The target is a bacterial DUF1844 domain-containing protein, or possibly one domain of it. Its site combines helical surfaces, bearing aromatic and acidic side chains, with a proline-containing loop.

Target sequence: MEENLFIFVVSFFTEWGWQVLGKVPNPLTGKTEKNLVLARRVIDILGMLQQKTQNNLTKDEERVISAAIAELQLNYVDEAKKERISKEGGISDNEQKESSEKTE

The binder is a nanobody, with this starting sequence: EVQLVESGGGVVQPGGSLRLSCAASGFTFGYFSMYWYRQAAGIERELIASIMIFGTAGYVDSVKGRFTISRDNSENTMYLQMNSLRAEDTGLYYCARLISLAPGSSSSNVDDYYYWGQGTLVTVSS

Numbering is sequential along each chain and follows no antibody scheme. All structures and outcomes here are computed, not measured. Each trial makes replacements in the parent, the best nanobody so far.

Trial 1 makes G30S in CDR1, where the glycine grazes target F8. Following the replacement, the target is predicted to be bound as well as by the parent, which is retained. The serine only brushes target E3, suggesting a peripheral position.

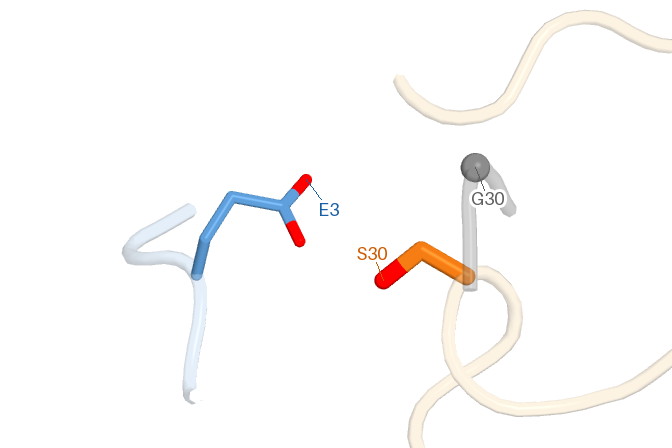
G30S near target E3, with the old side chain gray, the new one orange and target residues blue. Each close-up shows one of several predicted models, with close polar atoms joined by dashes; the text counts only contacts that most of the models share.

Trial 2 makes L98Y/Y113A in CDR3. L98 rests on target E15 and V24, and Y113 on target W18, K23 and V24. The pair produces weaker predicted binding and is dropped. No reliable pose emerges, so crowding at 98 and loss of the ring at 113 are both only possible causes.

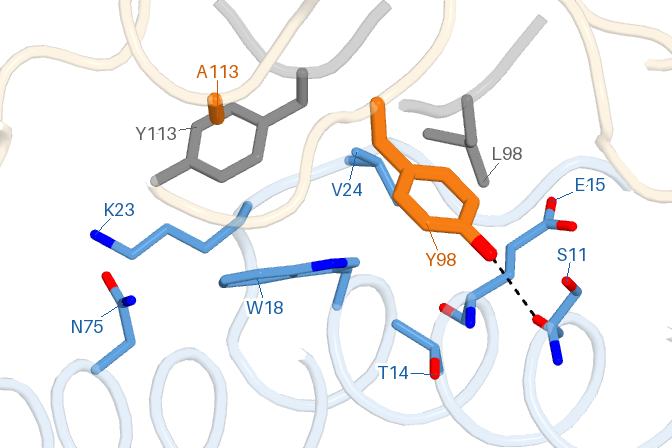
L98Y/Y113A with target residues including E15, W18, K23 and V24.

Trial 3 combines A57M/G104V, in CDR2 and CDR3, where the old residues skim target L28 and L74, respectively. This binder should bind as avidly as the parent, which stays. M57 remains marginal at L28 and V104 finds no lasting partner, although binder I53 gains packing on target S11.

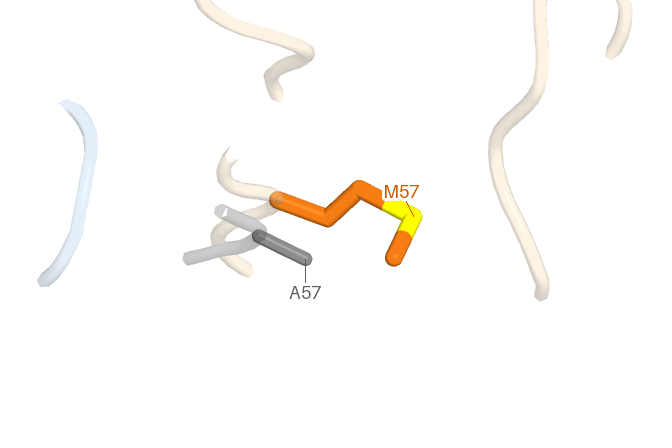
A57M, with no target residue near enough to draw.

Trial 4 makes I53Q/A102G. I53 in CDR2 lies against target F8 and F12, and A102 in CDR3 against target W18 and E71. In the prediction, the variant outperforms the parent and takes its place. Q53 still packs against F8, and the G102 backbone hydrogen-bonds to E71, while binder Y31 and M52 lose their packing on target E3 and P27, respectively. A polar amide or a more flexible CDR3 could help, but their effects are not separated.

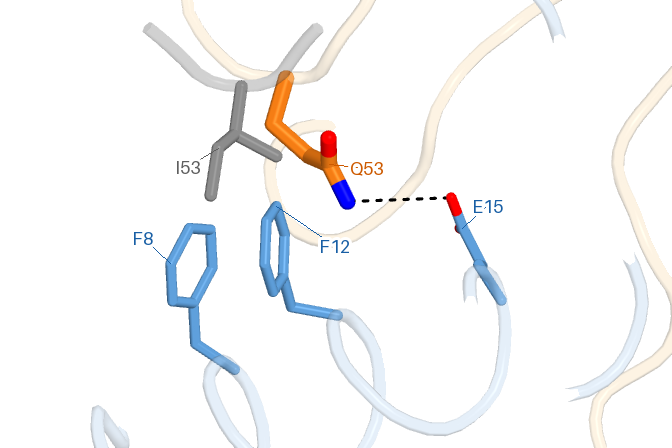
I53Q beside target F8, F12 and E15.

Trial 5 makes F32R/S50V. F32 in CDR1 lightly meets target S11 and E15, while S50 in CDR2 sits on target P27 and hydrogen-bonds to its backbone. After these replacements, the target is expected to be bound less well, and the parent stands. R32 forms a salt bridge with E15, but binder S33 loses its backbone hydrogen bond there. V50, lacking a hydroxyl, keeps only the packing on P27. The lost bonds may outweigh the new charge pair.

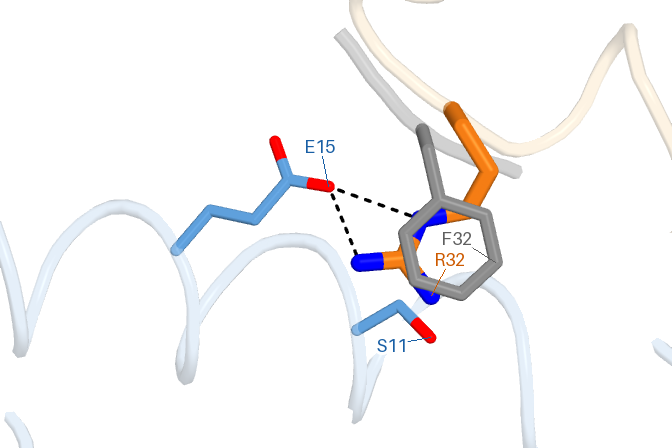
F32R beside target S11 and E15.

Trial 6, G30R, again replaces the glycine that grazes target F8. The result is essentially unaltered predicted binding, so the glycine stays. The arginine hydrogen-bonds to the backbone of target E2 and forms a salt bridge with E3. Such pairings near a chain end may scarcely repay the cost of displacing water and ordering flexible groups.

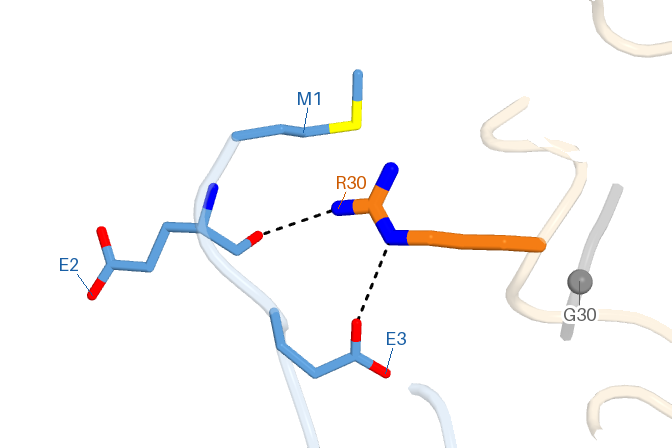
G30R with target M1, E2 and E3.

Trial 7 makes Y31D/Y113E. Y31 in CDR1 covers target N4, I7 and F8 and hydrogen-bonds to the N4 backbone, while Y113 covers target W18, K23 and V24. This binder should bind far less avidly than the parent and is discarded. It cannot be placed with confidence. Small acids probably sacrifice nonpolar packing and may be repelled by the acidic target.

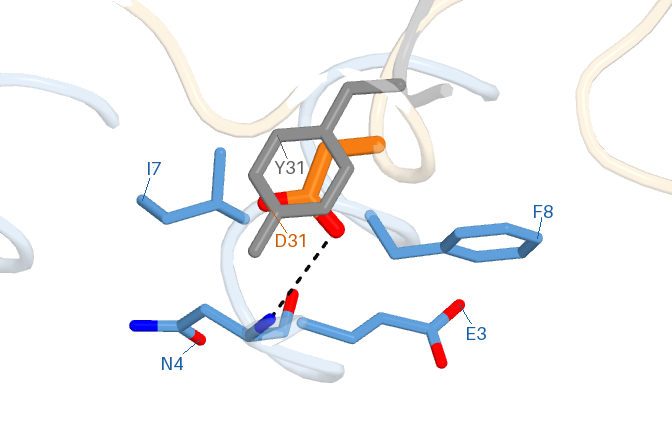
Y31D with target E3, N4, I7 and F8.

Trial 8, F54H/Y113Q, replaces the CDR2 ring lying on target F8 and the tyrosine spanning target W18, K23 and V24. As modelled, the variant underperforms the parent and is set aside. H54 has no persistent contact, and Q113 merely skims K23 and V24. CDR2 gains contacts with target P27 and L28, but binder S106 and V110 give up contacts with target K23, D78 and V24. Losing either aromatic surface could be responsible.

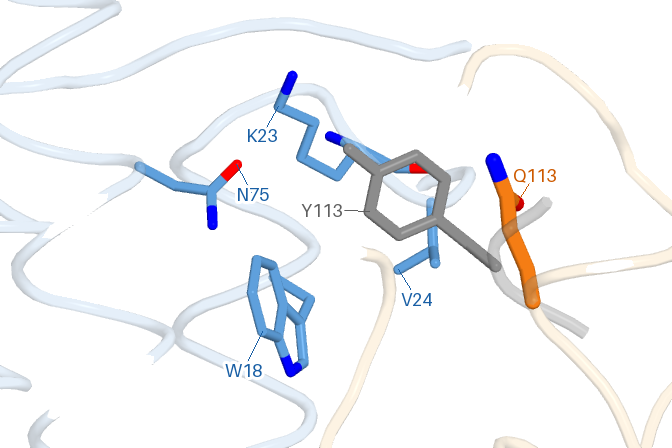
Y113Q with target W18, K23, V24 and N75.

Trial 9 makes G102D, at the glycine whose backbone bonds to target E71. Following it, the target should be bound about as well as before, and the parent is kept. D102 only grazes E71, which suggests that this hydrogen bond is dispensable.

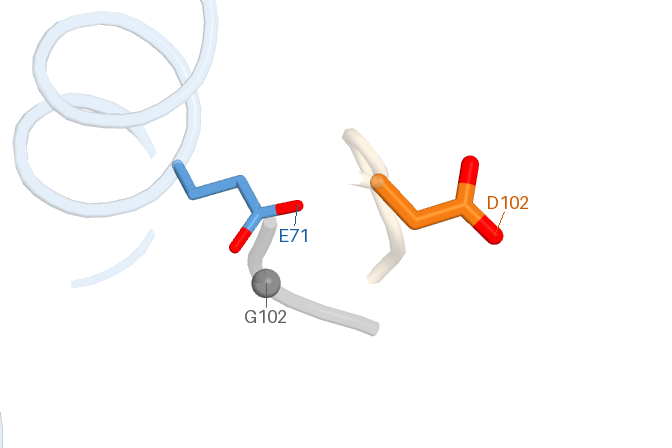
G102D near target E71, with the old binder laid onto the new pose.

Trial 10 makes G30S/M52L/G104R. M52 in CDR2 rests against target F12, while G30 brushes target F8 and G104 brushes target E71 and L74. The set produces tighter predicted binding and is carried forward. L52 lies against target P27 and L28, whereas S30 and R104 remain marginal. A branched side chain fitting the target loop is a plausible explanation, though leucine is not tested alone.

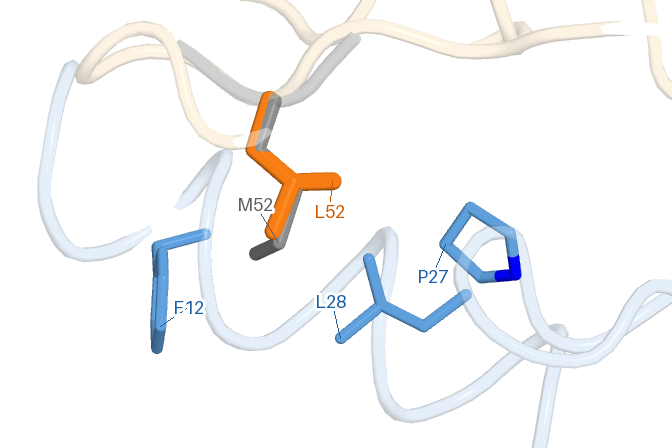
M52L among target F12, P27 and L28.

Trial 11 makes S107A in CDR3, where the serine backbone hydrogen-bonds to target K23. This binder should bind less avidly than the parent, so serine stays. A107 makes no stable contact, and packing is lost between binder Y35 and target P27 and between binder L52 and target L28. Since alanine has the same backbone groups, the serine side chain may act by shaping CDR3.

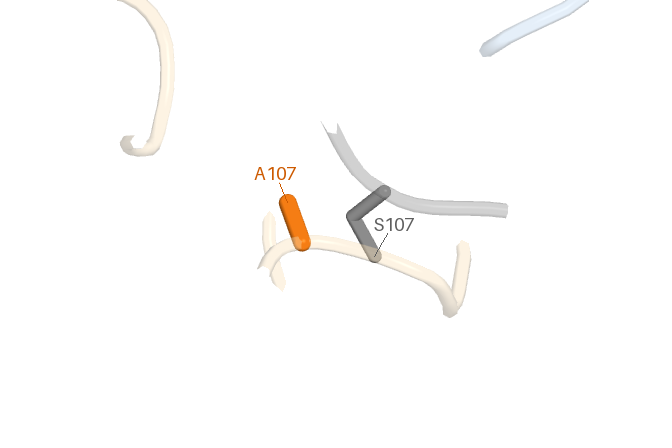
S107A, with no target residue within drawing distance.

Trial 12 makes L101Y/P103Y in CDR3. L101 lightly touches target A67 and E71, and P103 has no regular partner. The variant matches the parent in predicted binding and is not adopted. Both tyrosines only brush E71, so the added rings apparently bury little surface.

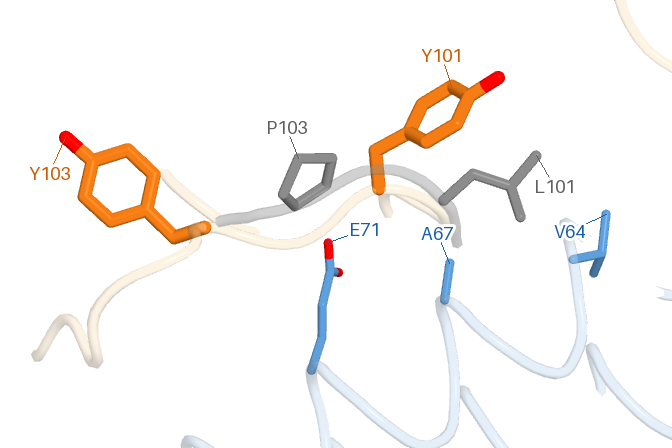
L101Y/P103Y near target V64, A67 and E71.

Trial 13 makes L52M/Q53L. L52 contacts target P27 and L28, while Q53 rests on target F8 and hydrogen-bonds to E15. With this pair, the target is predicted to be bound less well, and the parent remains. M52 keeps P27 but not L28, and L53 keeps F8 but cannot supply the polar bond. Either loss may matter.

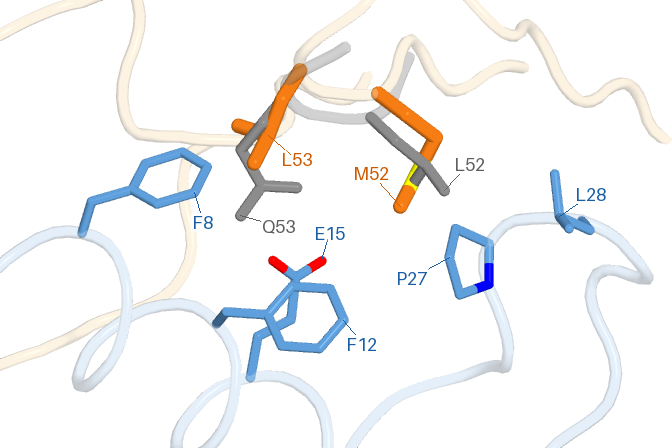
L52M/Q53L with target F8, F12, E15, P27 and L28.

Trial 14 makes S50D/L52I/V110Y, all facing the target loop. There S50 bonds to and packs against P27, L52 meets P27 and L28, and V110 of CDR3 meets V24. The set produces far weaker predicted binding and is rejected. No dependable pose is available to explain this. A carboxylate facing a backbone carbonyl, altered branching at 52 or excess bulk at 110 could each spoil the fit.

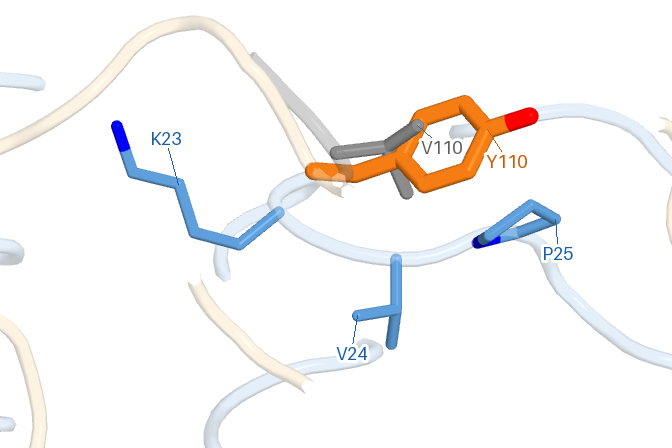
V110Y with target K23, V24 and P25.

Trial 15 makes Y31L. The tyrosine lies across target E3, N4, I7 and F8 and bonds to the N4 backbone. This binder should bind more avidly than the parent, and it succeeds it. Leucine keeps the packing without the hydrogen bond. Binder Y35 leaves target P27 and bonds to target E15 in place of binder S33 and Q53, while Q53 engages the target's F8 backbone and F12. A smaller hydrophobic residue may let its neighbours settle more favorably.

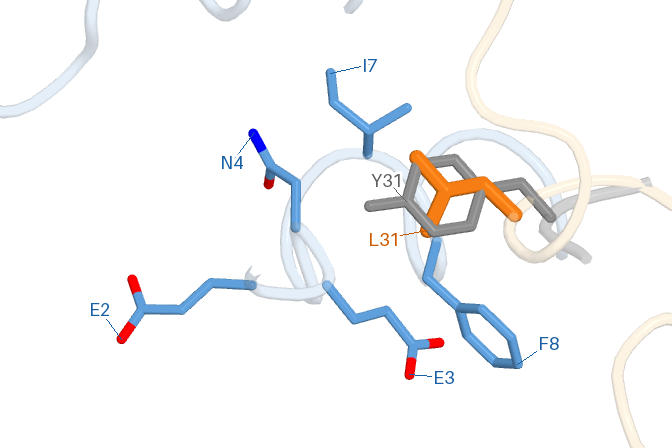
Y31L with target E2, E3, N4, I7 and F8.

Trial 16 makes A57I/S108D. A57 skims target L28, and S108 in CDR3 has no consistent contact. The variant is computed to outperform the parent, and both replacements are kept. I57 still only skims L28, whereas D108 forms salt bridges with target K23 and K82, despite the like charge of nearby target E79. These bridges are the likelier source of the gain, although no trial isolates them.

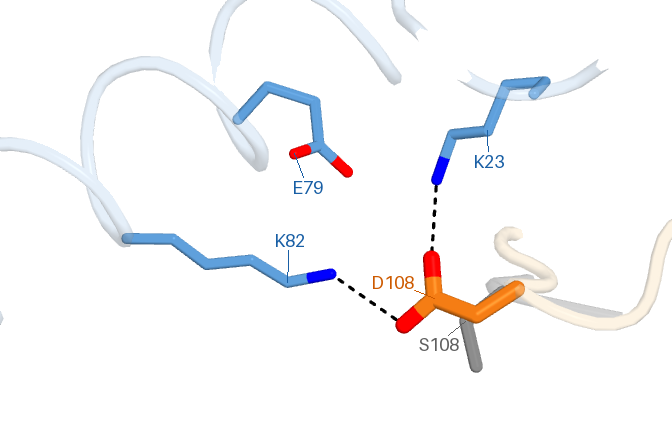
S108D with target K23, E79 and K82.

Trial 17 makes Q53L/Y114W. Q53 packs against target F8 and F12 and hydrogen-bonds to their backbones and to S11, while Y114 in CDR3 rests on target V24. Following these replacements, the target is expected to be bound less well, and the parent is retained. W114 still meets V24, and L53 packs against F8, S11 and F12 without the amide's bonds. Despite some new contacts elsewhere, binder Y35 and S50 lose their bonds to target E15 and P27. A disrupted polar network is a likely cause, though the larger ring may contribute.

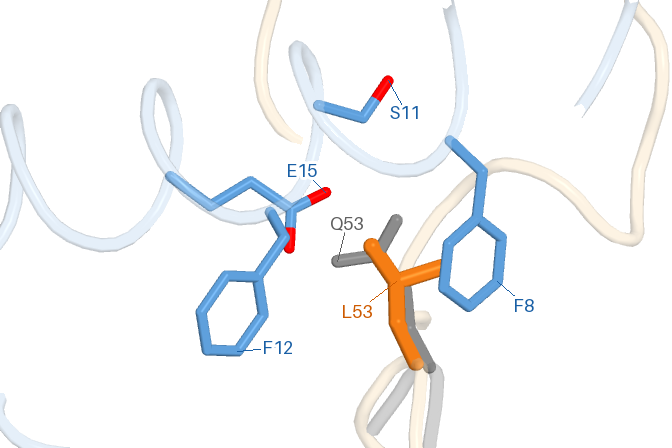
Q53L with target F8, S11, F12 and E15.

The best design is that of trial 16. It carries G30S/Y31L/M52L/I53Q/A57I/A102G/G104R/S108D, has a confidently modelled interface and is predicted to bind far better than the starting nanobody.

Final sequence: EVQLVESGGGVVQPGGSLRLSCAASGFTFSLFSMYWYRQAAGIERELIASILQFGTIGYVDSVKGRFTISRDNSENTMYLQMNSLRAEDTGLYYCARLISLGPRSSSDNVDDYYYWGQGTLVTVSS

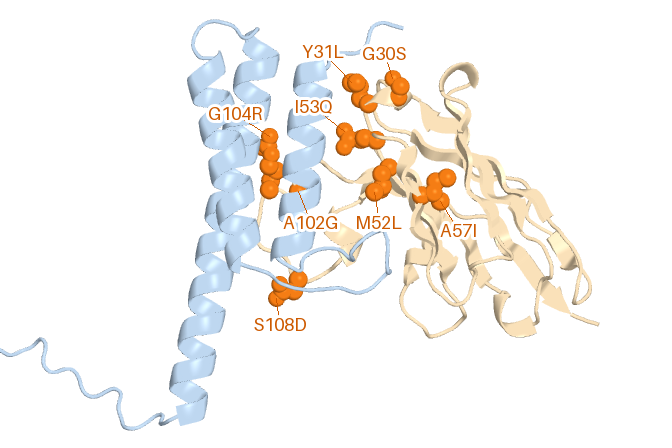
The final complex, with the target pale blue, the binder pale orange and side chains that differ from the start as orange spheres.

Against this target, the predictions favor nonpolar packing supported by well-placed polar groups. Around target F8 and F12, they favor leucine at binder position 31, a gain shown in isolation, along with phenylalanine at 54 and a glutamine at 53 that both packs and hydrogen-bonds. Target E15 takes a hydrogen bond from binder Y35, and target P27 suits a small hydroxyl at binder position 50 and leucine at 52. Around target W18, K23 and V24, the preferred binders keep Y113, V110 and S107, with an acid at 108 reaching target K23 and K82.

The predictions disfavor alanine at binder position 107. On the evidence of combined replacements only, they also disfavor removing the ring at 113, leucine at 53, acids at 31 or 50, and tyrosine at 98 or 110. Extra bulk or charge at binder positions 30 and 101 to 103 brings no evident benefit.